Biochemist: The target, a hemerythrin HHE cation binding domain-containing protein, presents a helical surface where hydrophobic side chains lie among charged ones. How does a nanobody bury the former without stranding the latter away from water?

The target is: MTASTLEMALAFEHIRIRELADPAQQPGAARPDRRHQTDWFYAIAAQHLAAAEDVLLPHVRRLPGGPELVARYVGNAKELERSLRFLKARQYGDSRVQHLQPGRVWQEIGRLLAEHEDLEAEYSRMIGEELGSDDVSALTEKLLSAEEVAPTRAHPYSPHTGTAGRLAHRMWRLADTAWDSAEGRVVPTKYHVHPKRDSALSHYLRGTPMPDEVPDEMPDRPSWE

The starting nanobody is: EVQLVESGGGVVQPGGSLRLSCAASGFTFSDYNMYWYRQAAGIERELIASIFKRDITLYVDSVKGRFTISRDNSENTMYLQMNSLRAEDTGLYYCAAAKKVSAGNLLSDYIDYWGQGTLVTVSS

Computed backbone of the complex, before any changes:
């Protein structure tokens, strides 16, 4: 009947991801002066997947056929994340992946993105039918806020759902932020209805410590160790 | 100087039609995503239709099937064909442009350029 705020927000997100993919596919995108195009695409895709897993999948699990939808979504997300890691590794000259043709990697990414979009359209419609408009709007704001602080890199072998998944995402957020800074990576403008008042830079400048959100339990292996 | 100039507003009976135009200048039109917003008296602006760089369109359900957004990059102009108009369609219609897509566009955020608006009145 009426498209929900969640359905519309996801449609905009998918369009943004596709618009970021276009320049990342162009010849020469792996050159050092153009790497930000791929980094933007990779970061936005990775952040979207993690945020959707944290915020949306708990609601999807409760839908008719929900556990199967969650499994299909996570399975597709893991394959997409692996493809994103191959793209990134190839861009940075990893000899183990230099034999991969960029066109084949992008063809696989395109297929996985299409399946991702179909799955999100299906379950976001179902969520919109189940929840009242105020609840859907609140869920949508929660999703967009979660994308802002989600990990900027793909972690296909970490937990993706439940409490373990949410904890892993918080751990990877901090590790990825440190790694992005060390690489000089430009993180894209956040999806936010209103700009965040506080940021990691703001805390740094005021002399407040970075939030101690990394658990004492380390992940299996941070990518920067 | 960037300008977005709306035209085509007016008074129309319920069930009637209007065609709005938005003439753009001062930027590379084909590089921008274009939007129509509507503002009824006492209400926040609401996004009603979008046309993205690749001519992908999105509509809110209240106008889907009645309104058609289109663009002509050679004329730097966006259009909104409005059919089967209803009293609730009365309001000030704004043209908007943004280079980057954001879900905040749903709430009128992250828009680079705004027009001044054209008034549409649907009354018997």
């Amino acid at each position: 009947m009426t498209a929900s705020t969640l359905e519309m927000a996801l449609a905009f997100e998918h369009i943004r991801i596709r618009e970021l993919a276009d320049p990342a596919q162009q010849p020469g995108a792996a050159r050092p002066d153009r790497r930000h195009q791929t980094d933007w695409f990779y970061a936005i895709a990775a952040q979207h997947l993690a945020a959707a897993e944290d915020v949306l999948l708990p609601h999807v699990r409760r839908l008719p056929g929900g556990p199967e939808l969650v499994a299909r979504y996570v399975g597709n997300a893991k394959e997409l994340e692996r493809s994103l890691r191959f793209l990134k590794a190839r861009q940075y000259g990893d000899s183990r992946v230099q034999h991969l043709q960029p066109g084949r990697v992008w063809q696989e990414i395109g297929r996985l993105l299409a399946e991702h979009e179909d799955l999100e359209a299906e379950y976001s419609r179902m969520i919109g039918e189940e929840l009242g408009s105020d609840d859907v709007s609140a869920l949508t704001e929660k999703l967009l806020s979660a994308e802002e602080v989600a990990p900027t890199r793909a972690h296909p072998y970490s937990p993706h759902t439940g409490t373990a998944g949410r904890l892993a995402h918080r751990m990877w957020r901090l590790a990825d932020t440190a790694w992005d800074s060390a690489e000089g990576r430009v993180v894209p403008t956040k999806y936010h209805v209103h700009p965040k008042r506080d940021s990691a830079l703001s805390h740094y400048l005021r002399g407040t410590p970075m939030p101690d959100e990394v658990p004492d339990e380390m992940p299996d292996r941070p990518s920067w160790e | 100087e960037v300008q977005l100039v709306e035209s085509g507003g007016g008074v129309v009976q319920p069930g009637g039609s209007l065609r709005l135009s938005c003439a753009a200048s001062g930027f590379t039109f084909s590089d921008y995503n274009m939007y129509w917003y509507r503002q009824a008296a006492g209400i926040e602006r609401e996004l009603i239709a979008s046309i993205f760089k690749r001519d992908i369109t999105l509509y809110v359900d209240s106008v889907k099937g009645r309104f058609t957004i289109s663009r002509d990059n050679s004329e730097n102009t966006m259009y909104l064909q409005m059919n089967s108009l209803r009293a609730e369609d009365t309001g000030l219609y704004y043209c908007a442009a943004a280079k980057k897509v954001s879900a905040g566009n749903l709430l009128s955020d992250y828009i680079d350029y705004w027009g001044q608006g054209t008034l549409v009145t649907v009354s018997s």

Structural biologist: All structures and effects here come from computation, not experiment. Numbering is sequential along each chain, with no antibody scheme. Initially, binder Y35, L47, F52, L58, V101, N105 and L106 surround target F12, while binder K53 and R54 form salt bridges with target E19 and D22, respectively.

Biochemist: What does the first trial, A103P in CDR3, do?

Structural biologist: It is predicted to bind better and becomes the incumbent, the best design so far. Alanine contacts target A9 and L144; proline keeps those and adds F12, E13 and R16. Its ring probably fills more space between the helices and may stiffen the loop.

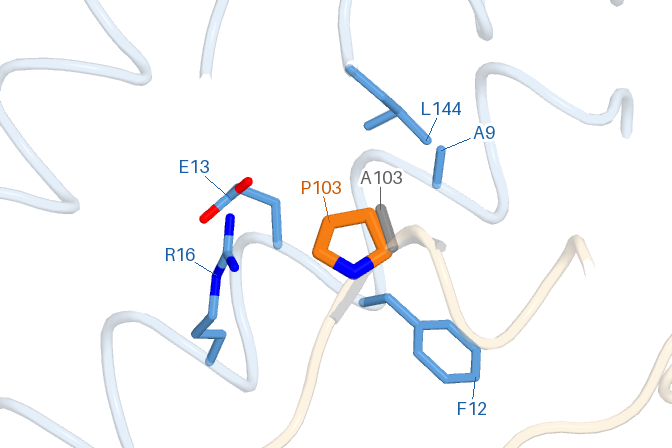
A103P beside target A9, F12, E13, R16 and L144, with the old side chain gray, the new one orange and target residues blue. In every panel, a dashed line is a polar contact in that particular model; the text follows the consensus of the predictions, so the two can differ.

Biochemist: And F52L, in CDR2?

Structural biologist: Predicted binding is weaker than the incumbent's, so F52 stays. Phenylalanine spans target F12 and I15, whereas leucine reaches only F12. The nanobody repositions, and although its L107 gains target L144, its Y35 leaves F12 and its K53 and R54 lose their salt bridges. The broad ring seems to help seat CDR2.

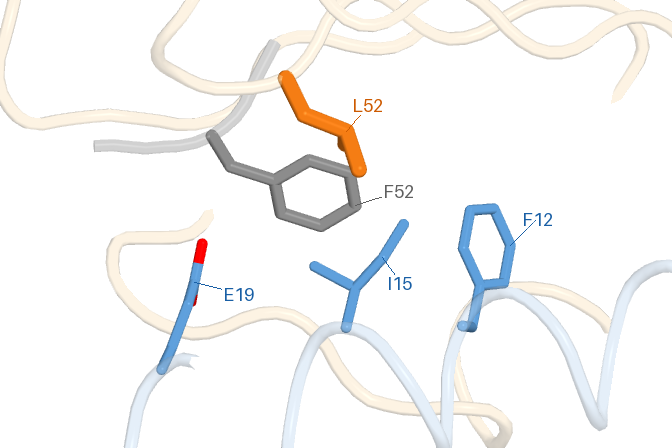
F52L with target F12, I15 and E19.

Biochemist: How does Y110H fare, in CDR3?

Structural biologist: It is predicted to bind worse and is dropped. In the incumbent, tyrosine only grazes target E148; histidine lies against target Y191 instead. These contacts do not readily explain the decline.

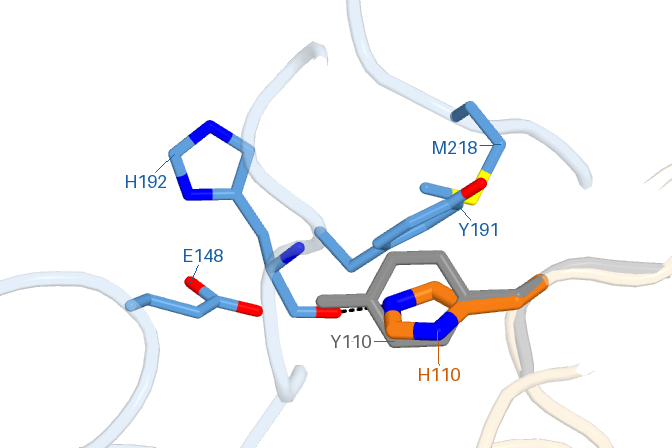
Y110H with target E148, Y191, H192 and M218.

Biochemist: What about L107F, in the same loop?

Structural biologist: Predicted binding is about the same, so the incumbent keeps leucine. L107 skims target E141 and L144, while phenylalanine rests against target T5, T140 and L144. Extra contact does not automatically bring a benefit.

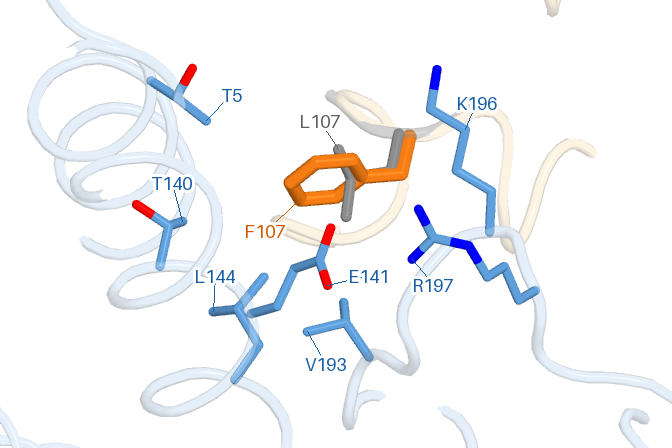
L107F with target T5, T140, E141, L144, V193, K196 and R197.

Biochemist: K100F trades a CDR3 charge for an aromatic ring. What follows?

Structural biologist: This is expected to be a stronger binder, and it becomes the incumbent. Lysine hardly engages target W40, but phenylalanine settles against it. A flat, nonpolar ring is plausibly a better partner for tryptophan here than a flexible, charged chain.

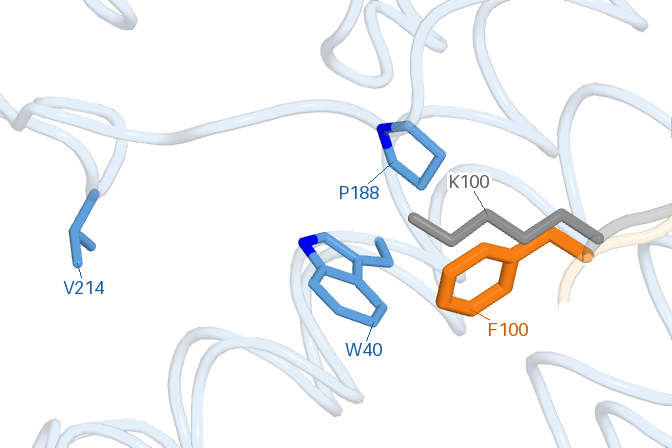
K100F with target W40, P188 and V214.

Biochemist: And G104R, further along CDR3?

Structural biologist: The mutation is predicted to be advantageous and is carried forward. Glycine has no persistent contact. Arginine forms salt bridges with target E141 and E148, hydrogen-bonds to S145 and lies along L144. Its positive tip appears well matched to this acidic stretch of helix, with its hydrocarbon stem suited to the leucine.

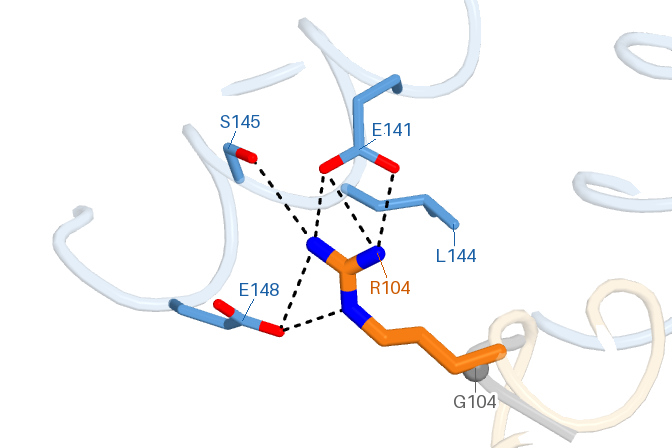
G104R with target E141, L144, S145 and E148.

Biochemist: What happens with Y110S?

Structural biologist: It is predicted to be tolerated, with no clear gain, so tyrosine remains. By now binder Y110 hydrogen-bonds to target E148 and contacts K190. Serine meets target Y191 instead, as does binder R104, which may compensate. Since serine is neutral and histidine was unfavorable in an earlier background, size alone cannot explain this position.

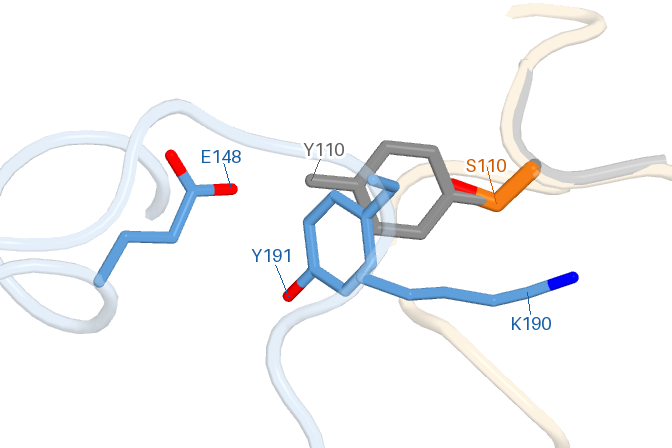
Y110S with target E148, K190 and Y191.

Biochemist: How about S102M, also in CDR3?

Structural biologist: Predicted binding is far weaker, and the incumbent stands. Serine lightly brushes target F12 and R16, while methionine reaches target Y191. The binding geometry changes, separating binder P103 from target A9 and breaking the hydrogen bond from binder Y110 to target E148. The loop may need a small residue here to sit closely.

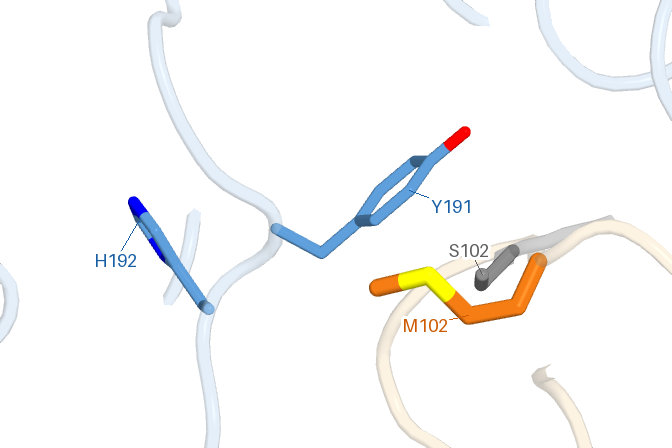
S102M with target Y191 and H192.

Biochemist: What does S50L do in CDR2?

Structural biologist: It is predicted to be very damaging and is discarded. Serine makes only glancing contact with target F12. Leucine presses against that ring, but binder Y35 and F52 both lose it, although binder L58 picks up target M8. The added bulk apparently disrupts an existing pocket.

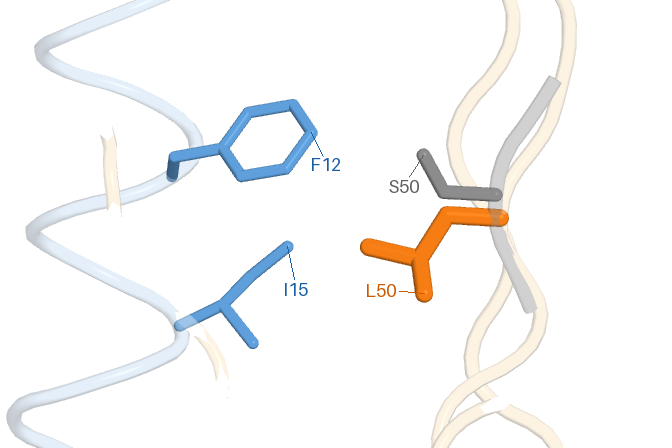
S50L with target F12 and I15.

Biochemist: Back in CDR3, what comes of V101Q?

Structural biologist: That variant is expected to be a much weaker binder, so valine stays. Valine nestles among target F12, I15 and R16. Glutamine retains F12 and R16 and hydrogen-bonds to the F12 backbone, but loses I15 as the nanobody moves. Binder Y110 also gains a hydrogen bond to target H192. The new bonds seem not to repay the lost hydrophobic fit.

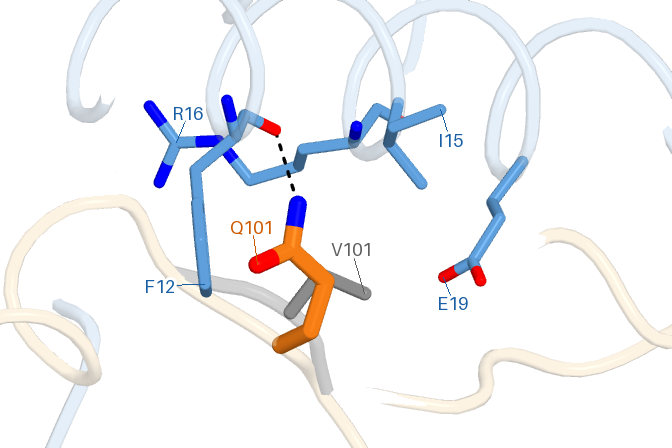
V101Q with target F12, I15, R16 and E19.

Biochemist: And V101F at that position?

Structural biologist: It is predicted to bind far worse than the incumbent, and valine again stays. Phenylalanine contacts target I15, R16 and E19 but gives up F12, while binder L58 gains target M8. Both replacements, polar and nonpolar, are larger than valine, suggesting that its compact shape matters.

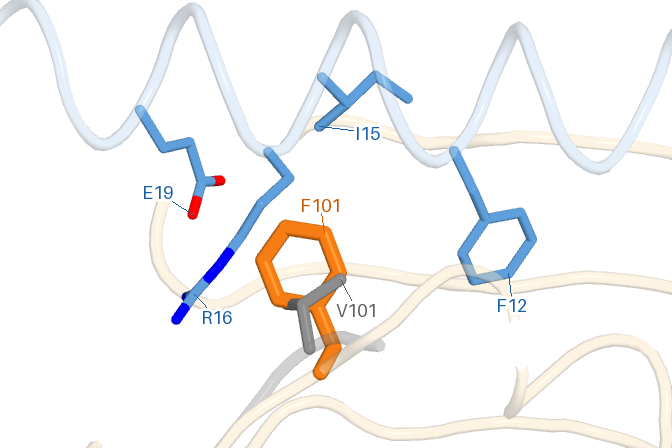
V101F with target F12, I15, R16 and E19.

Biochemist: What is the effect of L106G, in CDR3?

Structural biologist: Predicted binding is much weaker, so leucine is retained. It covers target T5, M8 and A9, whereas glycine holds no lasting contact. The nanobody resettles, and its R104 and Y110 lose their hydrogen bonds to target S145 and E148. Leucine probably anchors the loop, and glycine's flexibility may compound its loss.

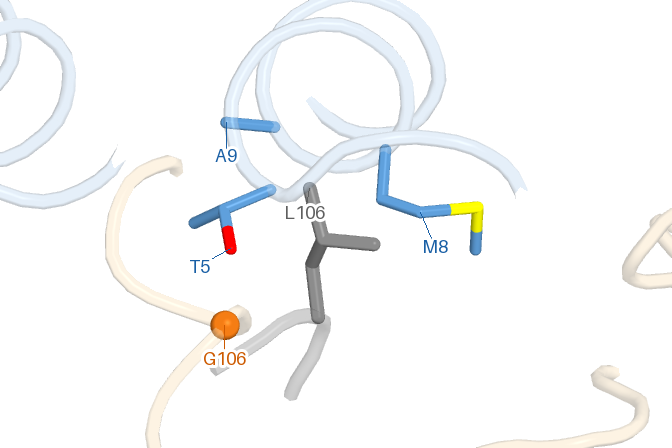
L106G with target T5, M8 and A9.

Biochemist: How does Y59F turn out, in CDR2?

Structural biologist: Predicted binding is essentially unchanged, and the incumbent stays. Either ring scarcely reaches target M8, so the hydroxyl seems unimportant. Binder D61 gains a hydrogen bond to the backbone of target T2, without evident benefit.

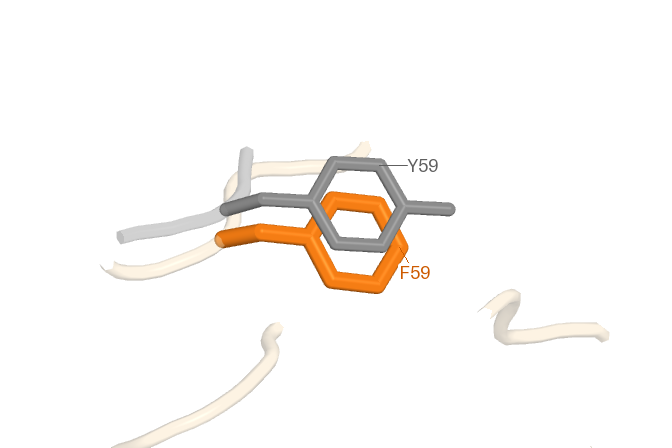
Y59F, with no target residue near enough to be drawn.

Biochemist: And S50T?

Structural biologist: It is predicted to be tolerated but no better, and is not adopted. Like serine, threonine only skirts target F12. Binder Y35 loses that ring, but F52 keeps it, unlike with leucine. There seems to be room for an extra methyl group, though not a leucine.

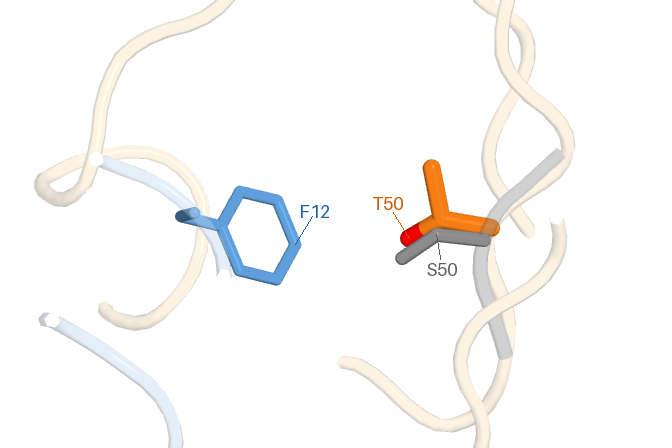
S50T with target F12.

Biochemist: Which design is best overall?

Structural biologist: A103P/K100F/G104R, which is predicted to bind far better than the starting nanobody and has a confidently modelled interface.

Its sequence is: EVQLVESGGGVVQPGGSLRLSCAASGFTFSDYNMYWYRQAAGIERELIASIFKRDITLYVDSVKGRFTISRDNSENTMYLQMNSLRAEDTGLYYCAAAKFVSPRNLLSDYIDYWGQGTLVTVSS

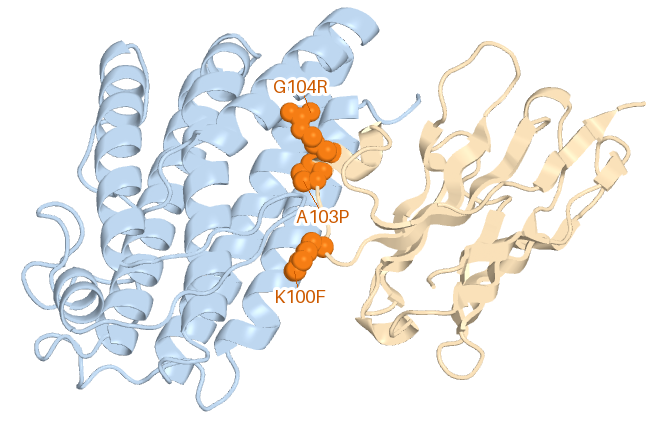
The whole final complex, with the target pale blue, the binder pale orange and the A103P/K100F/G104R side chains as orange spheres.

Biochemist: So what does this target want from a binder?

Structural biologist: The predictions favor a snug, largely hydrophobic enclosure around target F12 and I15. On the binder, that means aromatic F52, compact V101 and the ring of P103, supported by Y35, L47, I56, L58 and N105. They also favor an aromatic at binder position 100 against target W40, and leucine at 106 over target T5, M8 and A9.

Around this core, they favor complementary polar groups: binder R104 between target E141 and E148, binder R54 opposite target D22, and binder D61 at the backbone of target A3. Binder positions 59 and 107 accept phenylalanine without gain, while 110 gives mixed results. The changes to avoid are adding bulk at 50, 101 or 102 and trimming 52 or 106, since new contacts seem worth little when they unsettle those already in place.